Researcher: The target is a DUF3806 domain-containing protein from Pseudomonadota, possibly just one domain of it: MEDRIKANAELVRRVALENMHVEVAYDLDGVRWLDGFIDRQRGEATDEVKRQLATTLGSYLGECIRHTYGGEWIQDPEYGWSVRINGGFSVFPFNKVQKQLADDEGESVLSLFTTIEPLLANAGMSAAPKRPWWKFW

The starting nanobody, numbered sequentially along its chain, is: EVQLVESGGGLVQPGGSLRLSCTASGMGFRIKKMGWYRQAPGNQRELAATISSGGILTYADSVKGRFTISRDKNTVYLQMNSLKPEDTAVYYCHLLALLFGRVEVLYWGQGTQVTVSS

Predicted complex (target, then binder):
């Protein structure tokens, strides 16, 4: 499950290198590439292709977040797969990719990625619990 | 910056009642969903109840008919009636927020102990 997510993220990197001649890592520059790639795909892709892209590209985005900010993949029966980040909050990379692929205004994987650092700074100013309450499942 | 302030909880006898509350505060967010998860010692965390911004309610089967979730602006309430020892758990408020119209973030409260014991 999580292993499949990591394998899908590596698949994105391999396809980018082999088919598009772009070398991407799990970092901000990778997310900048991803942002542009999604924008180029969303006008022409069918709904089925968009669902498949959301699975692989969302995995890649989540790995970029984990490698940059720390965190872990969590599956929640109510909310689905998320990345829980230190500081007691979670973000939803699959949903963000899906919205940017389907969407119009304002949806951006880059926007999600760059919003995390300010959120971590604010969470760090809050009193930390003695035990981590954000451990679920 | 978003913060959740929880209150309520405590020790009650079986058949008793408690009311939990949770207020979301901060700027630049809209509430999409709020509610409670609960976790008993040694168990997985489970959803107890949620309320969406559109007023859609969800309850776990184990609490239907006994728990009522409601919302007034940025405060959500969980009325817990006919409490059973099985309801003993830490109750965690949660908030699915939309920040600045763009970013969905799930926040969790510190948790509130509820103990039902004879």
């Amino acid at each position: 499950m999580e292993d499949r997510i990591k394998a899908n993220a590596e698949l994105v990197r391999r396809v980018a290198l082999e088919n598009m001649h772009v070398e991407v890592a799990y970092d901000l520059d990778g997310v900048r590439w991803l942002d542009g790639f999604i924008d180029r795909q969303r006008g022409e892709a069918t709904d089925e292709v968009k669902r498949q892209l959301a699975t692989t590209l969302g995995s890649y985005l989540g790995e970029c977040i984990r490698h940059t900010y720390g965190g872990e993949w969590i599956q929640d029966p109510e909310y689905g797969w998320s990345v829980r980040i230190n500081g007691g909050f979670s973000v939803f990379p699959f949903n963000k990719v899906q919205k940017q692929l389907a969407d119009d205004e304002g949806e951006s994987v880059l926007s999600l990625f760059t919003t995390i650092e300010p959120l971590l700074a604010n969470a760090g100013m809050s009193a930390a619990p003695k035990r981590p309450w954000w451990k679920f499942w | 910056e978003v913060q959740l302030v929880e209150s309520g909880g405590g020790l009650v006898q079986p058949g008793g009642s408690l009311r939990l509350s949770c207020t979301a505060s901060g700027m630049g967010f809209r509430i999409k969903k709020m509610g409670w998860y609960r976790q008993a010692p040694g168990n997985q965390r489970e959803l107890a109840a949620t309320i969406s911004s559109g007023g859609i309610l969800t309850y776990a089967d184990s609490v239907k008919g006994r728990f009522t979730i409601s919302r007034d602006k940025n405060t959500v309430y969980l009325q817990m009636n006919s409490l059973k020892p099985e309801d003993t758990a830490v109750y965690y408020c949660h908030l699915l927020a939309l920040l600045f119209g763009r970013v969905e973030v799930l926040y969790w409260g510190q948790g509130t102990q509820v103990t039902v014991s004879s």

Modeller: All structures and outcomes here are computed by a structural model, so they are plausible but unverified by measurement.

Researcher: The first round is E104D, in the binder's CDR3. What happens?

Modeller: The modelled interface improves, and this becomes the parent. Either acid forms a salt bridge with target K99, while binder R102 gains a hydrogen bond to the backbone of target G106. The shorter side chain may let the loop settle differently.

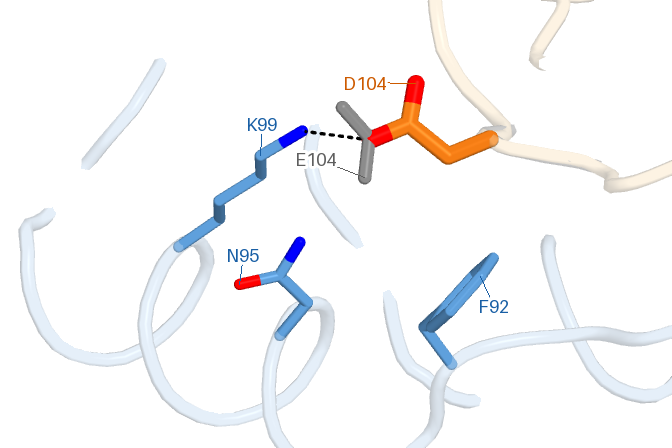
E104D beside target F92, N95 and K99, with the old side chain gray, the new one orange and target residues blue. In every panel, a dashed line is a polar contact in that particular model; the text counts only contacts that most of the models share.

Researcher: What about D104G?

Modeller: The modelled interface deteriorates sharply, with no reliable placement of the binder. Glycine cannot pair with target K99 and probably loosens the loop too. D104 stays.

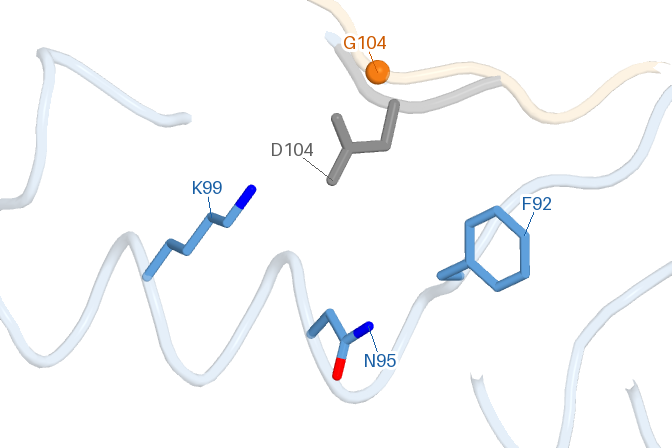
D104G with target F92, N95 and K99.

Researcher: And L99R with V103T, both in CDR3?

Modeller: Together they improve the modelled interface and give a new parent. Like the leucine, R99 lies against target L119, presumably using its hydrocarbon stem. Position 103 trades target L112 for T115. Binder F100 gains contact with target P118 and L119, and binder L47 with target E78. The added packing may explain the gain, but neither replacement can be credited alone.

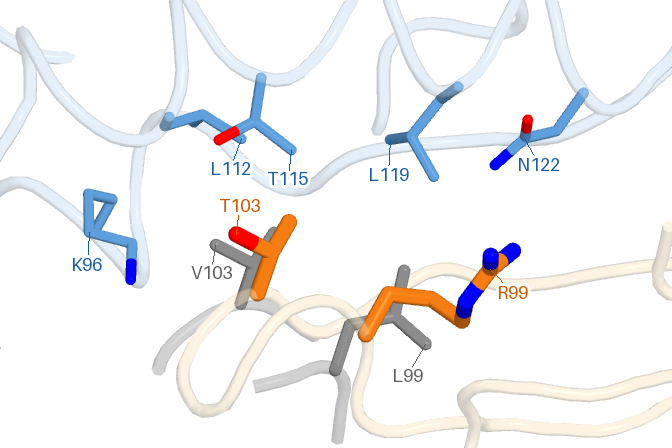
V103T and L99R with target L112, T115 and L119.

Researcher: How do L96N, F100R and T103I fare?

Modeller: There is a large deterioration in the modelled interface, and the binder's position becomes uncertain. In the parent, L96 rests against target Y79 and F92, F100 covers target T115, P118 and L119, and T103 meets target T115. Putting polar groups on two largely nonpolar patches is a plausible cause.

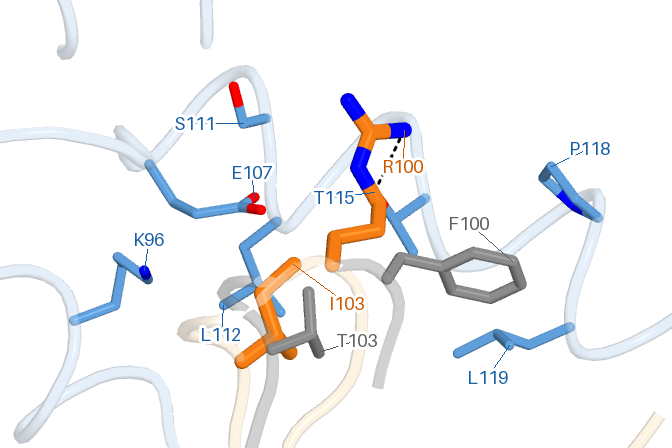
F100R and T103I with target T115, P118 and L119.

Researcher: Suppose the replacements are R99M, F100Y and T103V.

Modeller: The modelled interface holds about level, so the parent stays. M99 keeps the contact with target L119, Y100 loses target P118 but hydrogen-bonds to N122, and V103 adds target L112. Binder R102 loses its contacts with target E105 and G106. Gains and losses may cancel.

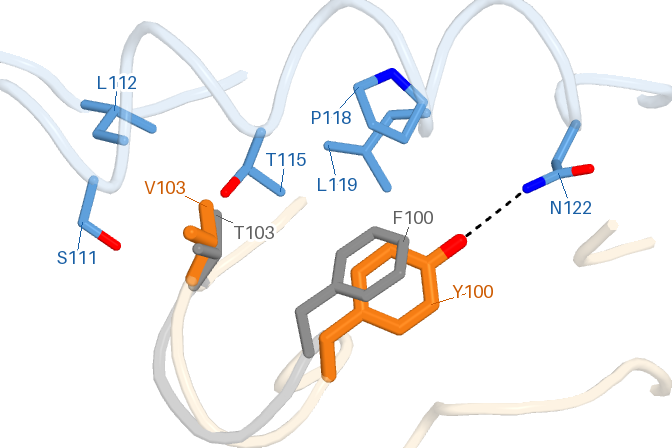
F100Y and T103V with target L112, T115, L119 and N122.

Researcher: What do L96K and R102K do?

Modeller: They make the modelled interface deteriorate greatly. Binder K96 still meets target Y79 but loses F92. R102 hydrogen-bonds through its backbone to target K96, and also bonds to the backbone of target E105, whereas K102 only grazes the surface. A charge beside the aromatic rings may be costly, though the two effects are not separated.

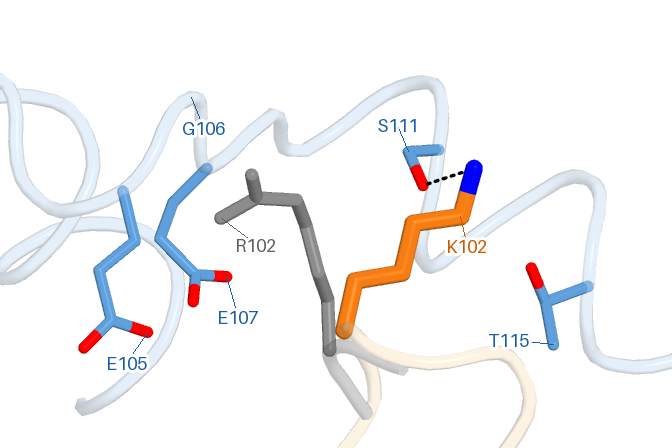
R102K with target E105, G106, E107 and S111.

Researcher: Next, R99L with Y107R?

Modeller: The modelled interface deteriorates severely, leaving no dependable arrangement. Leucine at 99 already contacts target L119 in the starting design, so suspicion falls more on Y107R, which removes an aromatic ring lying against target F89.

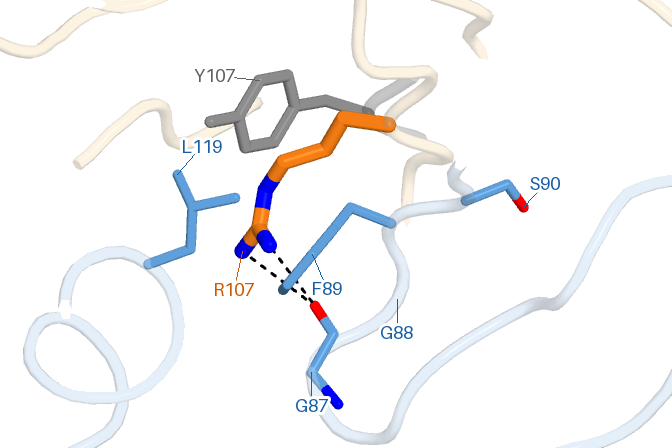
Y107R with target G88, F89 and S90.

Researcher: What follows from R99F, F100Y and G101R?

Modeller: A deterioration of the modelled interface. F99 retains target L119, but Y100 keeps only target T115, losing P118 and L119. Position 101 has no lasting target contact as either residue. Extra bulk, or losing glycine's flexibility, may distort the loop tip.

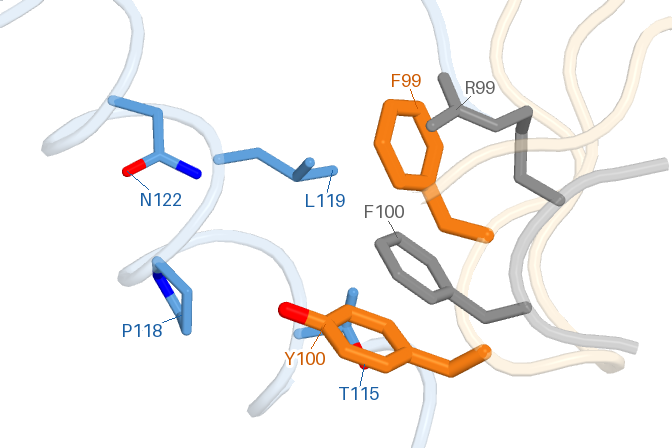
F100Y and R99F with target T115, P118 and L119.

Researcher: Take K33A in CDR1, with F100L and V105W.

Modeller: Here the modelled interface deteriorates drastically, and no trustworthy complex emerges. Alanine cannot reproduce K33's salt bridge with target E78 or its reach along Y79. Leucine offers less surface than F100, and tryptophan may be too large where V105 meets target F89 and L119. Any of these could be responsible.

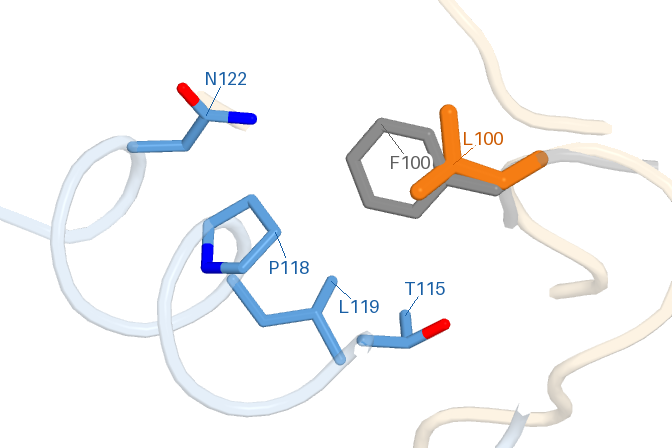
F100L, laid onto the parent's pose, with target T115, P118 and L119.

Researcher: And H94N alone, at the base of CDR3?

Modeller: The modelled interface deteriorates. Histidine sets its ring against target Y79, which the smaller asparagine scarcely reaches. Other contacts shift as well, but that lost packing is a likely cost. The parent keeps H94.

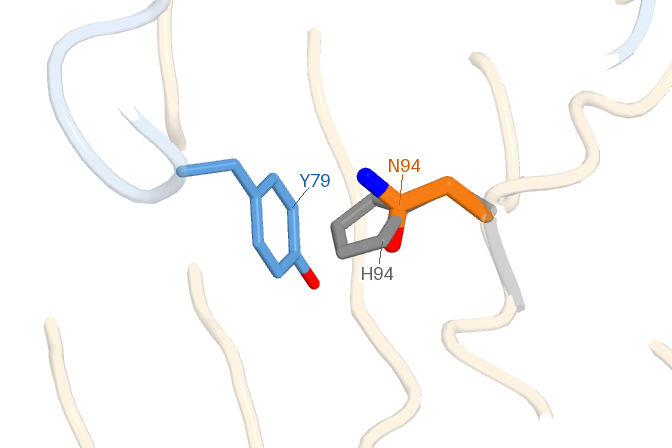
H94N with target Y79.

Researcher: How about T50R in CDR2, with D104V and Y107V?

Modeller: The deterioration of the modelled interface is large, and the binder cannot be placed with confidence. The valines remove both the acid that pairs with target K99 and the ring against target F89. T50 only brushes target E78, and whether arginine suits that spot remains unknown.

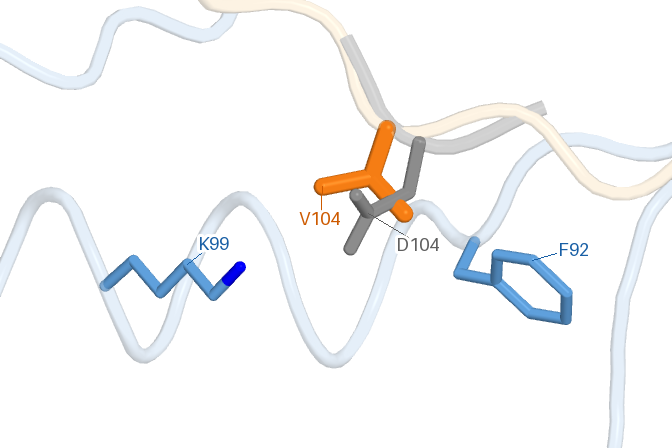
D104V with target F92 and K99.

Researcher: What about R102N, T103V and D104E?

Modeller: These leave the modelled interface essentially unchanged, and the parent stands. N102 loses the hydrogen bonds to target K96 and E105, V103 adds target L112, and E104 preserves the salt bridge with target K99. Arginine thus seems dispensable at 102, and either acid can serve at 104.

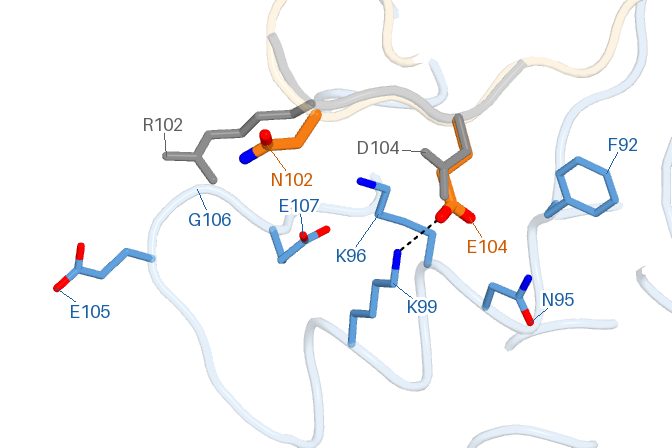
R102N and D104E with target K96, K99, E105 and G106.

Researcher: Now H94D, F100G and D104Q?

Modeller: The modelled interface deteriorates heavily, with no settled binding position. The rings that meet target Y79 and the patch around target L119 are both gone, and neutral glutamine cannot form a salt bridge with target K99. Their separate costs are unknown.

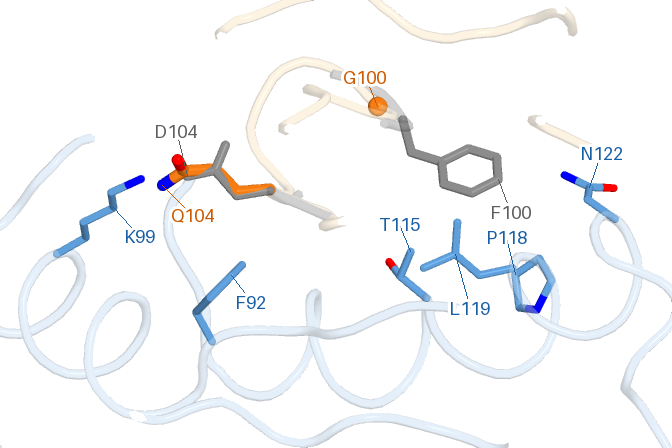
D104Q and F100G, laid onto the parent's pose, with target K99, T115, P118 and L119.

Researcher: What does F100Y do by itself?

Modeller: It makes little difference to the modelled interface, so F100 remains. Tyrosine keeps target T115, P118 and L119, and adds a hydrogen bond to N122, which may merely replace one with water. The earlier deterioration with R99F and G101R therefore probably depends on those companions.

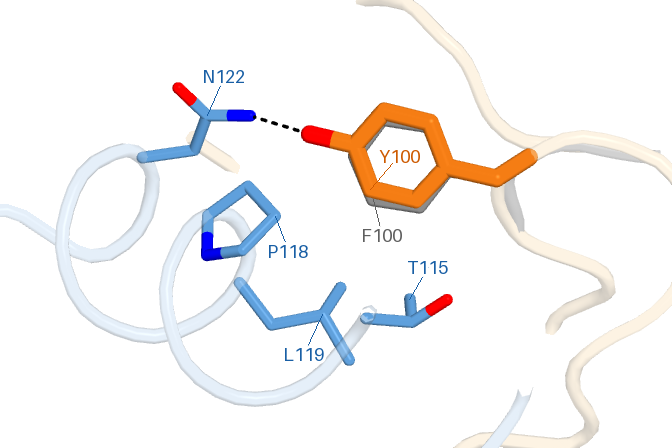
F100Y with target T115, P118, L119 and N122.

Researcher: And T58H in CDR2, with H94N and R102D?

Modeller: The modelled interface improves, and all three enter the parent. H58 hydrogen-bonds to target E78, where threonine has no lasting contact. D102 gives up target E105 and G106, keeps the backbone bond to target K96 and gains a hydrogen bond to target S111. N94 again hardly reaches target Y79. Since H94N is unfavorable alone, the other two probably supply the gain, in unknown shares.

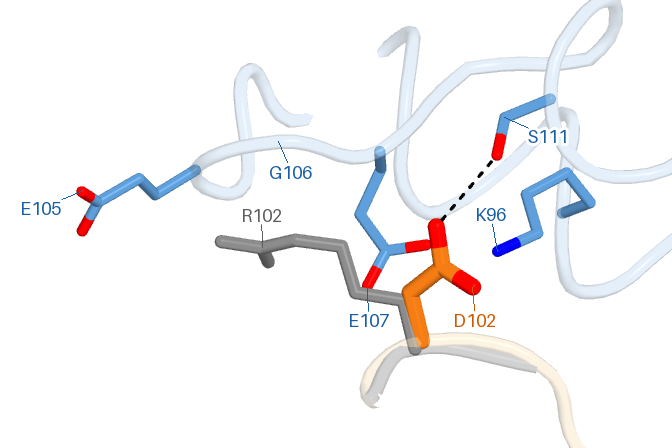
R102D with target K96, E105, G106 and S111.

Researcher: What comes of T103R with L106M?

Modeller: A steep deterioration of the modelled interface, without a credible placement. Arginine may crowd the spot where T103 meets target T115. L106 sits against target Y79 and F92 and hydrogen-bonds backbone to backbone with target S90. Methionine could keep that bond in principle, but may fit the rings differently.

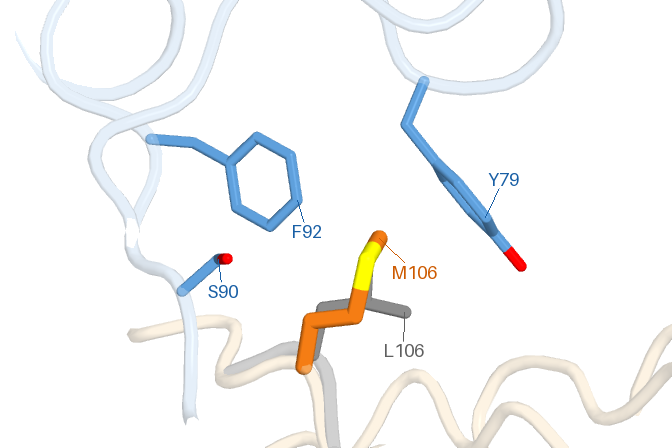
L106M, laid onto the parent's pose, with target Y79, S90 and F92.

Researcher: And D102A with D104V?

Modeller: With this pair the modelled interface deteriorates greatly. A102 loses the hydrogen bonds to target K96 and S111. V104 touches target F92 but forfeits the salt bridge with K99, and binder T50 and H58 lose contacts with target E78. Nonpolar contact apparently cannot make up for the polar links.

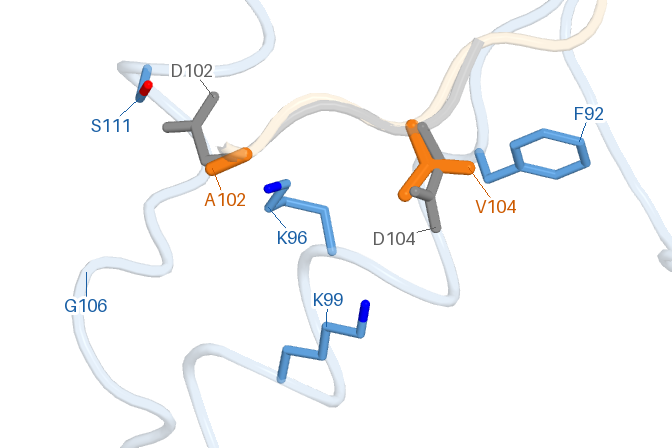
D104V and D102A with target F92, K96, K99 and S111.

Researcher: Which design is best overall?

Modeller: The one carrying T58H, H94N, L99R, R102D, V103T and E104D, whose modelled interface is confidently predicted and much improved over the start: EVQLVESGGGLVQPGGSLRLSCTASGMGFRIKKMGWYRQAPGNQRELAATISSGGILHYADSVKGRFTISRDKNTVYLQMNSLKPEDTAVYYCNLLALRFGDTDVLYWGQGTQVTVSS

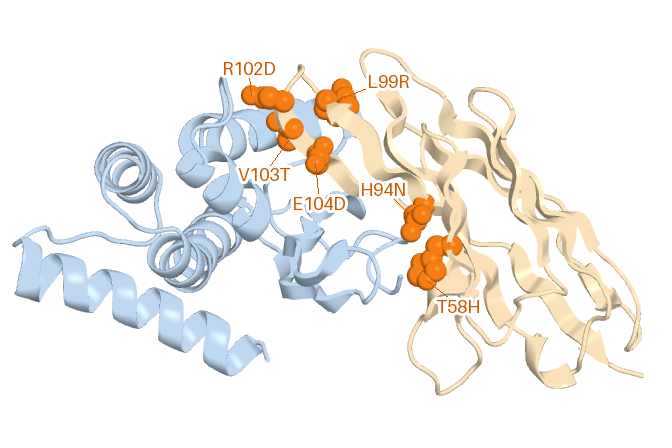
The final complex, with the target pale blue, the binder pale orange and side chains that differ from the start as orange spheres.

Researcher: So what does this target want from a binder?

Modeller: The predictions favor an acid at binder 104, facing target K99. Every variant without one deteriorates greatly, though only glycine isolates that position.

They also favor nonpolar CDR3 side chains against the target's aromatic rings: L96 and L106 at Y79 and F92, and V105 and Y107 at F89, with the backbone of binder 106 bonded to target S90. Binder 100 suits phenylalanine or tyrosine over the helix bearing target T115, P118 and L119. Beside it, 99 accepts a long side chain such as arginine or methionine, and 103 a small branched one, threonine or valine.

Around the edge, the best design has K33, T50 and H58 engaging target E78, Y37 bonded to target D76, and D102 bonded to target S111. N94 is tolerated in that combination, but histidine is preferred in the direct comparison.

The predictions argue against neutralizing 104, putting polar or charged groups at 96, losing the rings at 100 or 107, and adding much bulk at 103 or 105. Most of those warnings come from combined replacements, so they are less certain for any single position.